The target is ribosome-binding factor A from the Patescibacteria group: MSERQLKMSALISELAAEFLGSESNRLSLITVTRADISPDFARATIYISVFPDDKEEEALHFTRRKRAAFRDMLKKRLSVRRIPFVEFELDYGEKNRQRIDEISNDVQ

The starting design is a minibinder of 89 residues: MKLLNYSKKLAKKIVKGKELTEKEIKKLFKLAKGNKRKRYFARHFSLHARTFNRAYKAGSKGMMRYLRKTFKYLLRKLKEIEERQAREQ

Folding the sequences together gives this model.
Amino acid sequence: MSERQLKMSALISELAAEFLGSESNRLSLITVTRADISPDFARATIYISVFPDDKEEEALHFTRRKRAAFRDMLKKRLSVRRIPFVEFELDYGEKNRQRIDEISNDVQ
Amino acid sequence: MKLLNYSKKLAKKIVKGKELTEKEIKKLFKLAKGNKRKRYFARHFSLHARTFNRAYKAGSKGMMRYLRKTFKYLLRKLKEIEERQAREQ
Repeated sequence: MSERQLKMSALISELAAEFLGSESNRLSLITVTRADISPDFARATIYISVFPDDKEEEALHFTRRKRAAFRDMLKKRLSVRRIPFVEFELDYGEKNRQRIDEISNDVQ
Repeated sequence: MKLLNYSKKLAKKIVKGKELTEKEIKKLFKLAKGNKRKRYFARHFSLHARTFNRAYKAGSKGMMRYLRKTFKYLLRKLKEIEERQAREQ
């Protein structure tokens, strides 16, 4: 990933955290963990973690409903020609790694 | 209590910009063993620790301030889980 992609990903993740904090969901804690931006800067994926786990689906639906509002914030806050289209996803990479750690500890 | 005390210890080093080691992560999950709510806590705590480290490396004061609040929230929830578990025994 290029240095420009890394800087934009960090900025988008900060704005997503600010956005979701202002849009707070009273049912769960939603945490922005990272953002990935495509090489052409056309798309950004915001990865979230949800606590408790039984609220994951509800929280994901909530954030997805807010995609347009978050993109409007990006249009106001970013000084770039191309504003990425946004998707929200659960951070499966970290969940997958931690699930493996749980299995290893249980087997022992 | 062991999980809560250890998590508080880890949180203090995380907010100073230090990463959790693999041994520390494994101990966290070992202390959470046998309780689904504690395992969910350990998962999210570990994820928040990594997220904080990325914010620290990026110099993002706003994100670090946000994540300090979420650490406090998670620790409070763990305390509630342990108190509920004690009452159910």

The site spans target strands carrying Leu29, Thr31, Thr33 and Phe51, with Asp53 nearby. One flanking helix presents Glu14 and Ala17, and another Glu94, Gln98 and Glu102. The binder meets this surface mainly with its third and fourth helices. All structures and binding changes here come from a computational model, and none is measured.

Each round mutates the template, meaning the best design so far. Mutated residues always belong to the binder, and the partners they touch to the target.

Round 1 changes Arg39 to Ala and Lys77 to Leu. Arg39 rests against target Glu102, and Lys77 against Phe51. Is this variant a stronger binder than the template?

Prediction: No, equivalent. The variant cannot be placed reliably on the target, so there are no new contacts to explain the result. The template stays.

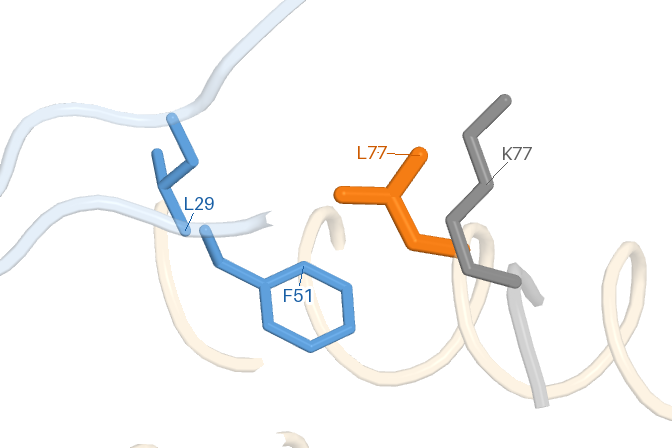
Lys77 to Leu beside target Leu29 and Phe51, with the old side chain gray, the new one orange and target residues blue. Here and below, any dashes link polar atoms that lie close in one sampled model; the discussion ignores those that don't recur across predictions.

Round 2 changes Tyr40 to Arg and Arg50 to His, both in helix 3. Tyr40 touches target Phe51 and Asp53, while Arg50 forms a salt bridge with Glu94 near the like-charged Arg97. If these were the only differences from the template, would binding remain the same?

Prediction: Yes, about the same, and neither is adopted. The binding geometry is uncertain, leaving open whether both mutations are harmless or their effects cancel.

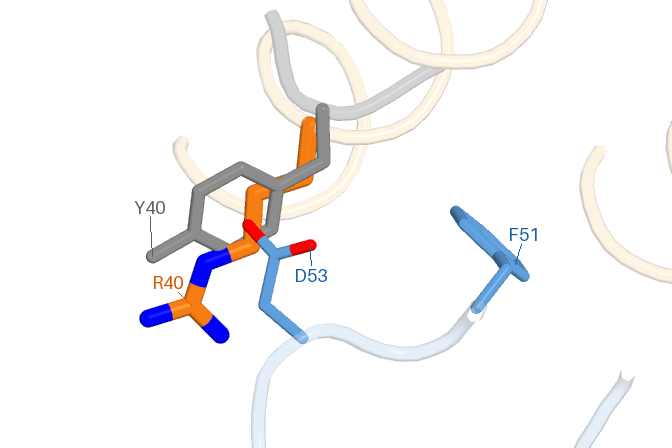
Tyr40 to Arg, with target Phe51 and Asp53.

Round 3 changes Ser60 to Tyr and Leu74 to Ile. Ser60, in a loop, hydrogen-bonds to target Glu14, and Leu74, in helix 4, lies against Leu29 and Phe51. Would you keep this variant or drop it?

Prediction: Drop it; modelled binding suffers. No dependable pose emerges, and the loss cannot be assigned to either mutation.

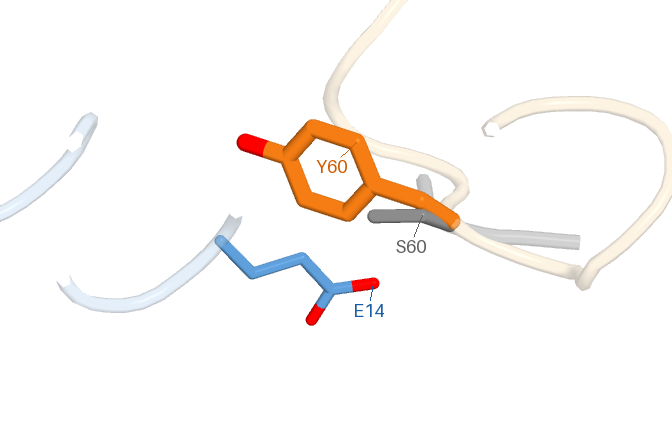
Ser60 to Tyr near target Glu14, with the variant laid onto the template's pose.

Round 4 changes Phe29 to Arg in helix 2 and Lys33 to Ile in the following loop. Phe29 leans on target Gln98, while Lys33 only grazes Asn105 and Asp106. Claim: this variant is a better binder than the template. Agree or disagree?

Prediction: Disagree; it is expected to bind worse. Losing the aromatic packing may be the cost, though the variant's placement is too uncertain to tell.

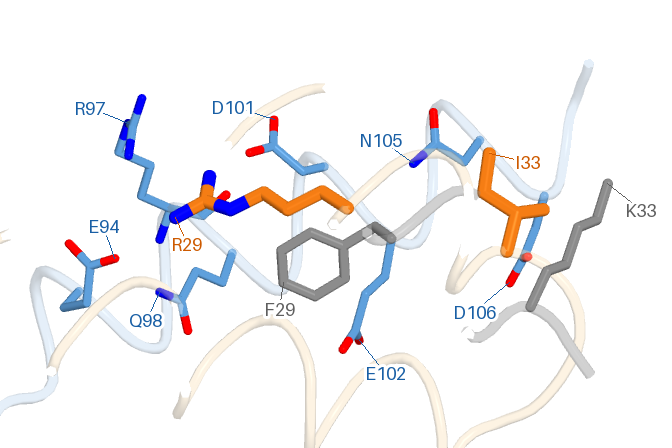
Phe29 to Arg and Lys33 to Ile, overlaid on the template's pose near target Gln98, Asn105 and Asp106.

Round 5 changes Tyr73 to Gln and Lys77 to Met in helix 4. Tyr73 contacts target Leu29, and Lys77 contacts Phe51. True or false: relative to the template, these mutations would favor binding?

Prediction: True, by a large margin, and this becomes the template. Gln73 keeps the Leu29 contact and adds a hydrogen bond to the backbone of target Asn25. Met77 lies on Phe51, and binder Arg37 now reaches Phe51 and Pro52. An uncharged side chain plausibly suits this hydrophobic patch, but Leu77 brought no gain in round 1, and neither mutation is tested alone.

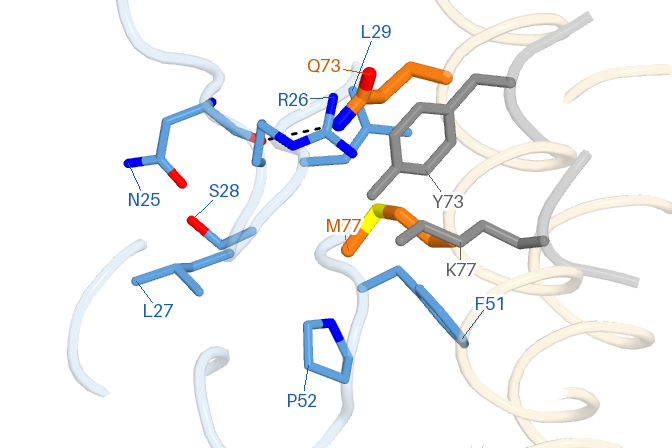
Tyr73 to Gln and Lys77 to Met, with target Asn25, Leu29 and Phe51.

Round 6 changes Tyr40 to Glu. The tyrosine now touches target Phe51, Pro52 and Asp53 and hydrogen-bonds to Glu56. Is this variant a stronger binder than the template?

Prediction: Yes, far stronger in the model, and it is carried forward. Glu40 stays against Phe51 and hydrogen-bonds to the backbone of Asp53, despite their like charges. Target Asp53 also gains a salt bridge with binder Arg43 and a hydrogen bond with binder His44. Removing the bulky ring may let these neighbors close in.

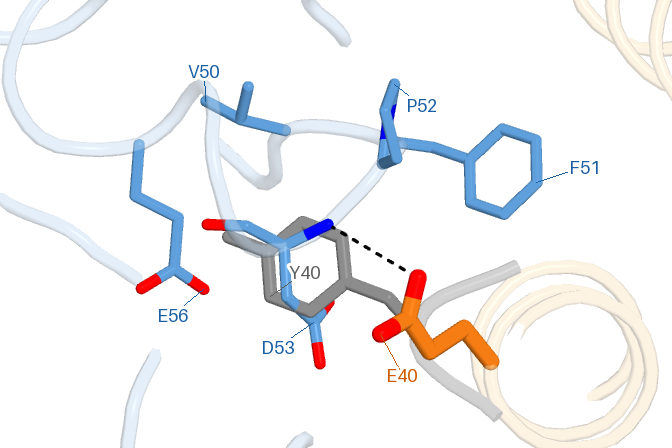
Tyr40 to Glu, with target Phe51, Pro52, Asp53 and Glu56.

Round 7 changes Glu40 to Arg. The glutamate touches target Phe51 and bonds to the backbone of Asp53, close to its negative charge. If this were the only difference from the template, would binding remain the same?

Prediction: No, computed binding would fall sharply, so Glu40 stays. Arg40 does pair with Asp53, but the binder shifts, breaking the salt bridges from its Arg43 to target Asp53 and its Arg37 to target Asp54. The long, positive side chain seems to disrupt more than it adds.

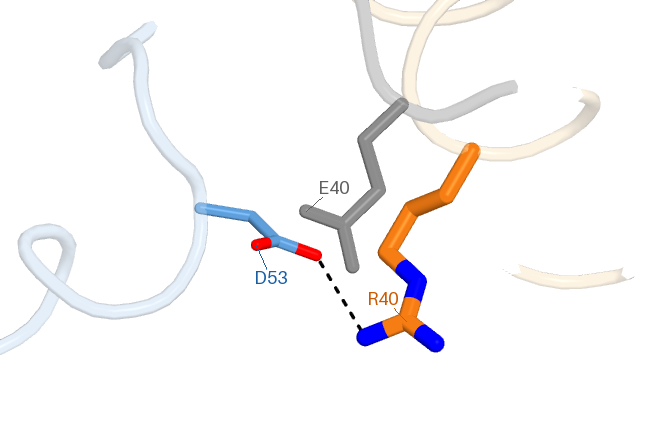
Glu40 to Arg beside target Asp53, with the template laid onto the variant's pose.

Round 8 changes Tyr66 to Leu in helix 4. The tyrosine sits against target Ala17, Thr31 and Val32 and hydrogen-bonds to the backbone of Ile30 and Val32. Would you keep this variant or drop it?

Prediction: Drop it; predicted binding weakens. Leu66 touches Ala17 and Glu18 on the target helix but no longer reaches the strand. Being shorter and lacking a hydroxyl, it cannot replace those hydrogen bonds, a likely cost when nothing compensates.

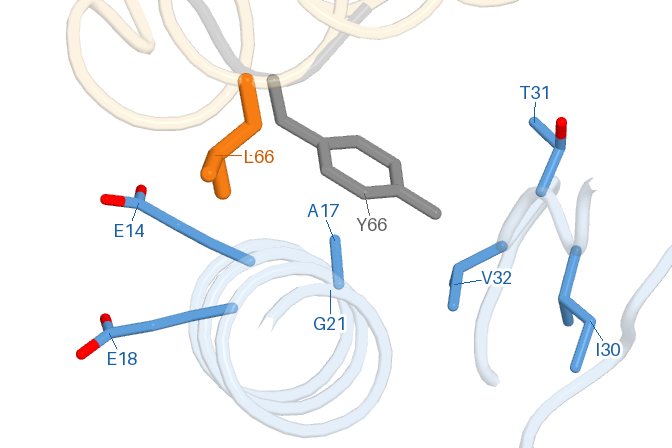
Tyr66 to Leu, with target Ala17, Glu18, Ile30 and Val32.

Round 9 changes His44 to Tyr and Arg54 to Asn in helix 3. His44 touches target Phe51 and hydrogen-bonds to Asp53 and the Val50 backbone, while Arg54 bonds to the Thr33 backbone. Claim: this variant binds better than the template. Agree or disagree?

Prediction: Disagree; it is modelled to bind worse. Tyr44 spreads across the target strands, trading the histidine's hydrogen bonds for new ones to Thr31, and Asn54 finds no lasting partner. Binder Tyr66 also loses its hold on Val32. Either mutation could be responsible.

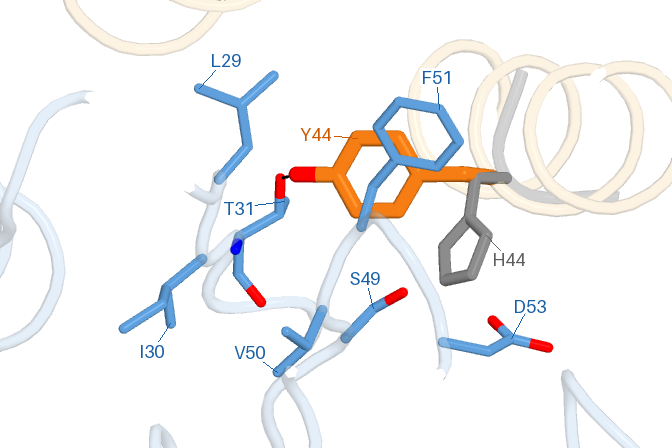
His44 to Tyr, with target Thr31, Val50, Phe51 and Asp53.

Round 10 changes Gly62 to Ile and Thr70 to Asn in helix 4. Gly62 hardly reaches target Glu14, and Thr70 rests on Leu29 and Thr31. True or false: relative to the template, these mutations would favor binding?

Prediction: True, and both enter the template. Ile62 lies against Glu14, Asn70 keeps Leu29 while hydrogen-bonding to Thr31, and binder Met63 gains contact with Ala17. Filling the space left by glycine and adding a polar contact may both help.

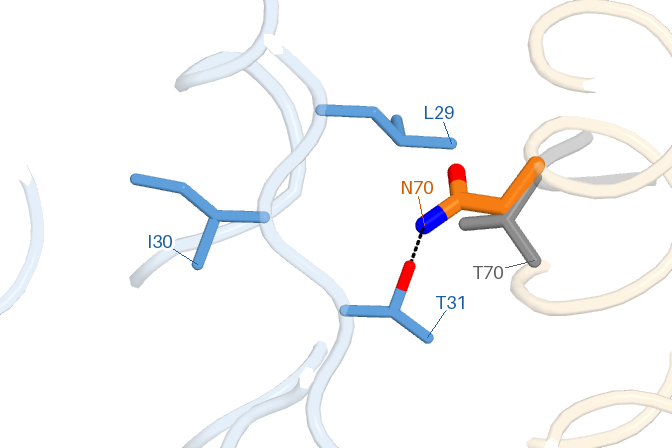
Thr70 to Asn, with target Leu29, Ile30 and Thr31.

Round 11 changes Phe41 to Pro in helix 3 and Leu74 to Glu in helix 4. Both old residues touch target Phe51, and Leu74 also meets Leu29. Is this variant a stronger binder than the template?

Prediction: No, weaker in the model. Pro41 still touches Phe51, but Glu74 only brushes the patch, and binder Arg37 loses Pro52 and Asp54. A carboxylate is a poor match for hydrophobic surface and proline can distort a helix, so both are plausible causes.

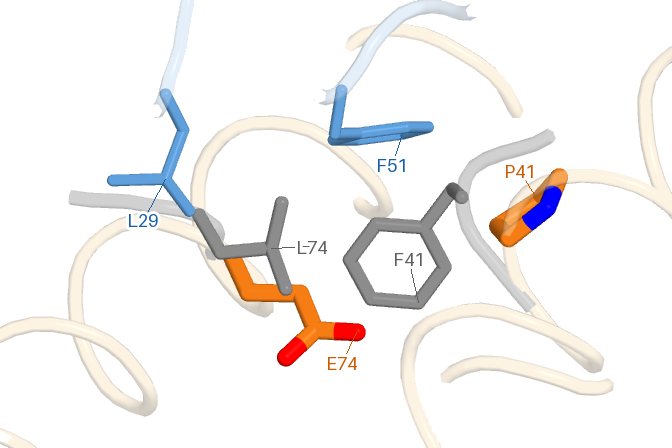
Leu74 to Glu and Phe41 to Pro, with target Leu29 and Phe51.

Round 12 changes Ser46 to Leu and Thr51 to Leu in helix 3. Ser46 contacts target Glu94, and Thr51 contacts target Thr33. If these were the only differences from the template, would binding remain the same?

Prediction: No, it is expected to increase, and both are carried forward. Leu46 reaches Asp101 while Leu51 stays on Thr33. Binder Phe29 gains contact with Asn105, and binder Arg43 a salt bridge with Glu102. Leucine offers more nonpolar surface and favors a helix more than either old residue, which may seat helix 3 better.

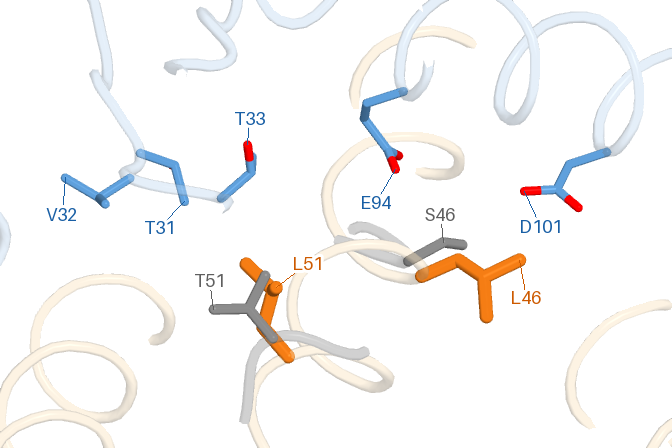
Ser46 to Leu and Thr51 to Leu, with target Thr33, Glu94 and Asp101.

Round 13 applies Ser60 to Tyr and Leu74 to Ile to the current template. Ser60 still hydrogen-bonds to target Glu14, and Leu74 covers Leu29 and Phe51. Would you keep this variant or drop it?

Prediction: Either way; computed binding hardly shifts, and the template stands. Tyr60 lies on Ala10 and Glu14, and Ile74 keeps both hydrophobic partners. The same pair was unfavorable in round 3, so its effect appears to depend on the surrounding interface.

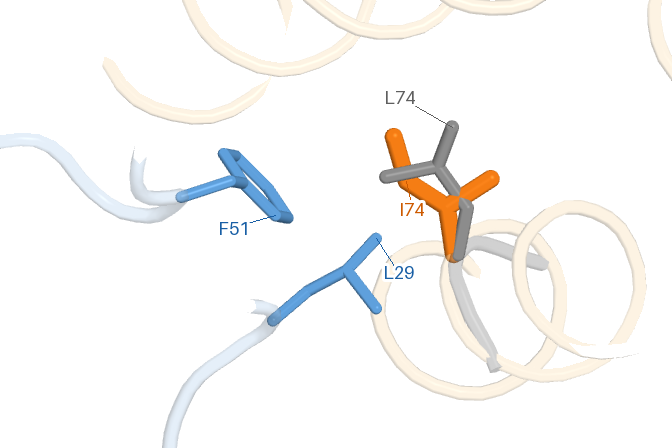
Leu74 to Ile, with target Leu29 and Phe51.

Round 14 changes Arg43 to Ile and Asn70 to Gly. Arg43 forms salt bridges with target Asp53 and Glu102 and hydrogen-bonds to Gln98, while Asn70 rests on Leu29. Claim: this variant is a better binder than the template. Agree or disagree?

Prediction: Disagree; it is predicted to bind worse. Ile43 retains only packing against Gln98, and Gly70 scarcely meets Leu29. The lost salt bridges are a likely cause, although glycine also removes contact and may loosen helix 4.

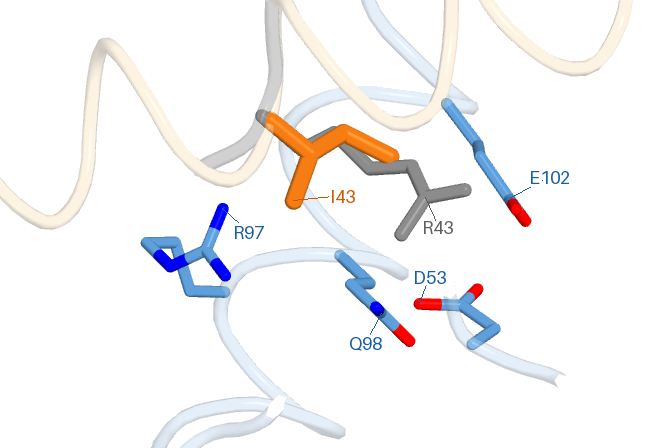
Arg43 to Ile, with target Asp53, Gln98 and Glu102.

Round 15 changes Phe41 to Leu and Met77 to Phe. Both old residues touch target Phe51, and Met77 also meets Ser28. True or false: relative to the template, these mutations would favor binding?

Prediction: False; modelled binding is essentially unaffected. Both replacements keep Phe51, and Phe77 extends to Arg26 and Leu27, though binder Leu74 loses its Phe51 contact. The patch seems to accept different hydrophobic shapes.

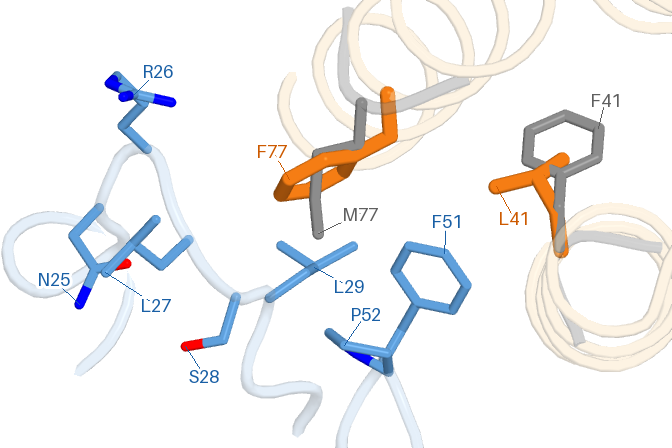
Met77 to Phe and Phe41 to Leu, with target Arg26, Leu27, Ser28 and Phe51.

Round 16 changes Gln73 to Phe and Glu80 to Lys in helix 4. Gln73 touches target Leu29 and bonds to the Asn25 backbone, while Glu80 forms a salt bridge with Arg26. Is this variant a stronger binder than the template?

Prediction: No, equivalent. Phe73 lies against Ser28 and Leu29, and Lys80 has no stable partner. Either the lost polar contacts matter little or the ring's packing offsets them.

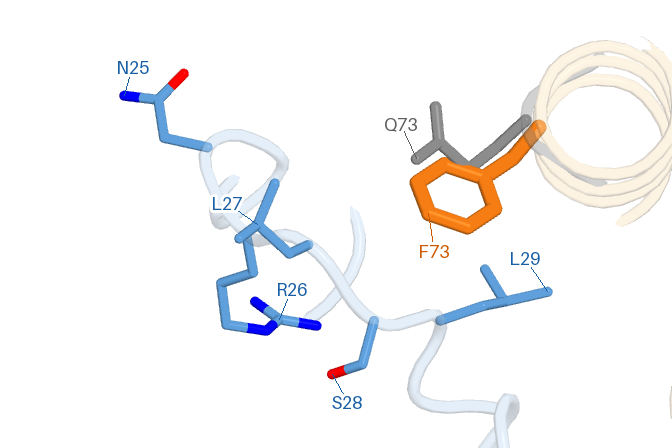
Gln73 to Phe, with target Asn25, Ser28 and Leu29.

Round 17 changes Arg39 to Gln in helix 3. The arginine forms a salt bridge with target Glu102. If this were the only difference from the template, would binding remain the same?

Prediction: Yes, about the same. Gln39 hydrogen-bonds to target Asp106 instead. Binder Arg43 still pairs with Glu102, which may make the lost bridge dispensable.

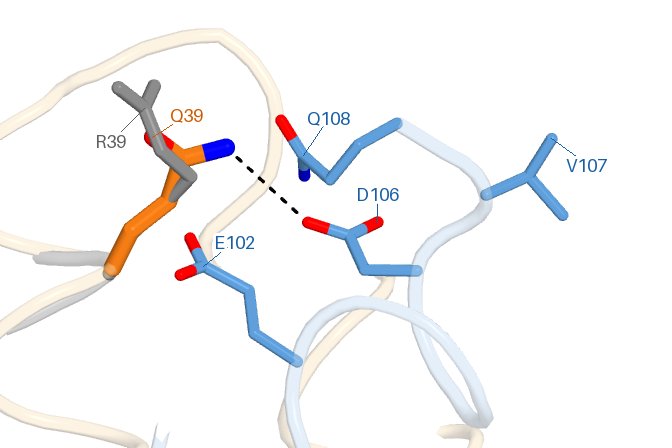
Arg39 to Gln, with target Glu102 and Asp106.

Round 18 changes Glu40 to Val and Arg43 to Lys. Glu40 touches target Phe51 and Asp53, while Arg43 links Asp53, Gln98 and Glu102. Would you keep this variant or drop it?

Prediction: Either way; expected binding holds level, and the template is unchanged. Val40 keeps Phe51, and Lys43 pairs with Glu102 but not Asp53. Tolerance of valine suggests that the gain in round 6 owes more to a smaller side chain than to negative charge, and that the Asp53 bridge is not essential here.

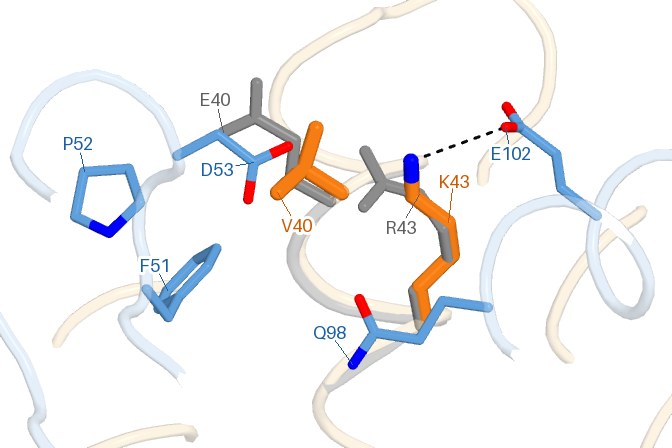
Arg43 to Lys and Glu40 to Val, with target Phe51, Asp53, Gln98 and Glu102.

Round 19 changes Arg37 to Phe and Tyr66 to Asn. Arg37 touches target Pro52 and pairs with Asp54. Tyr66 contacts Ala17 and Gly21 and bonds to the backbone of Ile30 and Val32. Claim: this variant binds better than the template. Agree or disagree?

Prediction: Disagree; it is about equal. Phe37 settles on target Phe51, while Asn66 keeps only Ala17. Given round 8, the new aromatic contact may offset a loss at position 66, or asparagine may simply be better tolerated there than leucine.

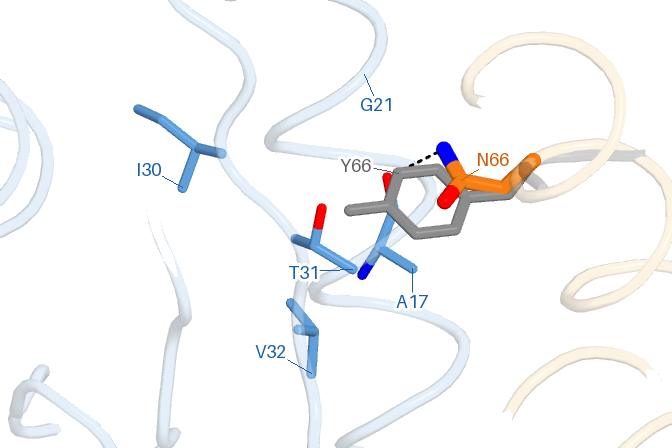
Tyr66 to Asn, with target Ala17, Gly21, Ile30 and Val32.

The best design overall is the template from round 12, predicted to bind far better than the start. It carries Glu40, Leu46, Leu51, Ile62, Asn70, Gln73 and Met77.

Its sequence is: MKLLNYSKKLAKKIVKGKELTEKEIKKLFKLAKGNKRKREFARHFLLHARLFNRAYKAGSKIMMRYLRKNFKQLLRMLKEIEERQAREQ

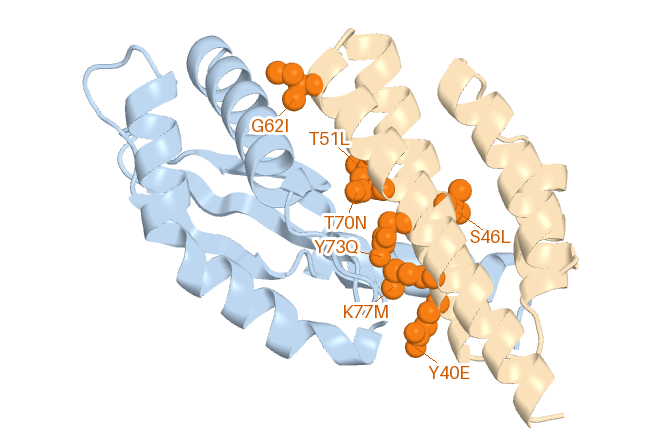
The final complex, with the target pale blue, the binder pale orange and side chains that differ from the start as orange spheres.

Against this target, the predictions favor hydrophobic cover over target Leu29 and Phe51, supplied by binder positions 41, 74 and 77, with some freedom of shape. Beside that patch, binder position 40 does best with a modest side chain, glutamate or apparently valine, in place of tyrosine or arginine. They also favor a positive residue at binder position 43, within reach of target Glu102.

Along the target strands, the favored design keeps backbone hydrogen bonds from binder His44, Arg54 and Tyr66. Its leucines at 46 and 51, Ile62 with Asn70, and Gln73 with Met77 are supported only as pairs. The salt bridges from binder positions 39 and 80 look optional.

The predictions argue most clearly against arginine at binder position 40, and also against leucine at 66. With less certainty, because these mutations came with others, they discourage a negative charge at 74, proline or glycine within the contact helices, a nonpolar residue at 43, and trading binder Phe29 for arginine.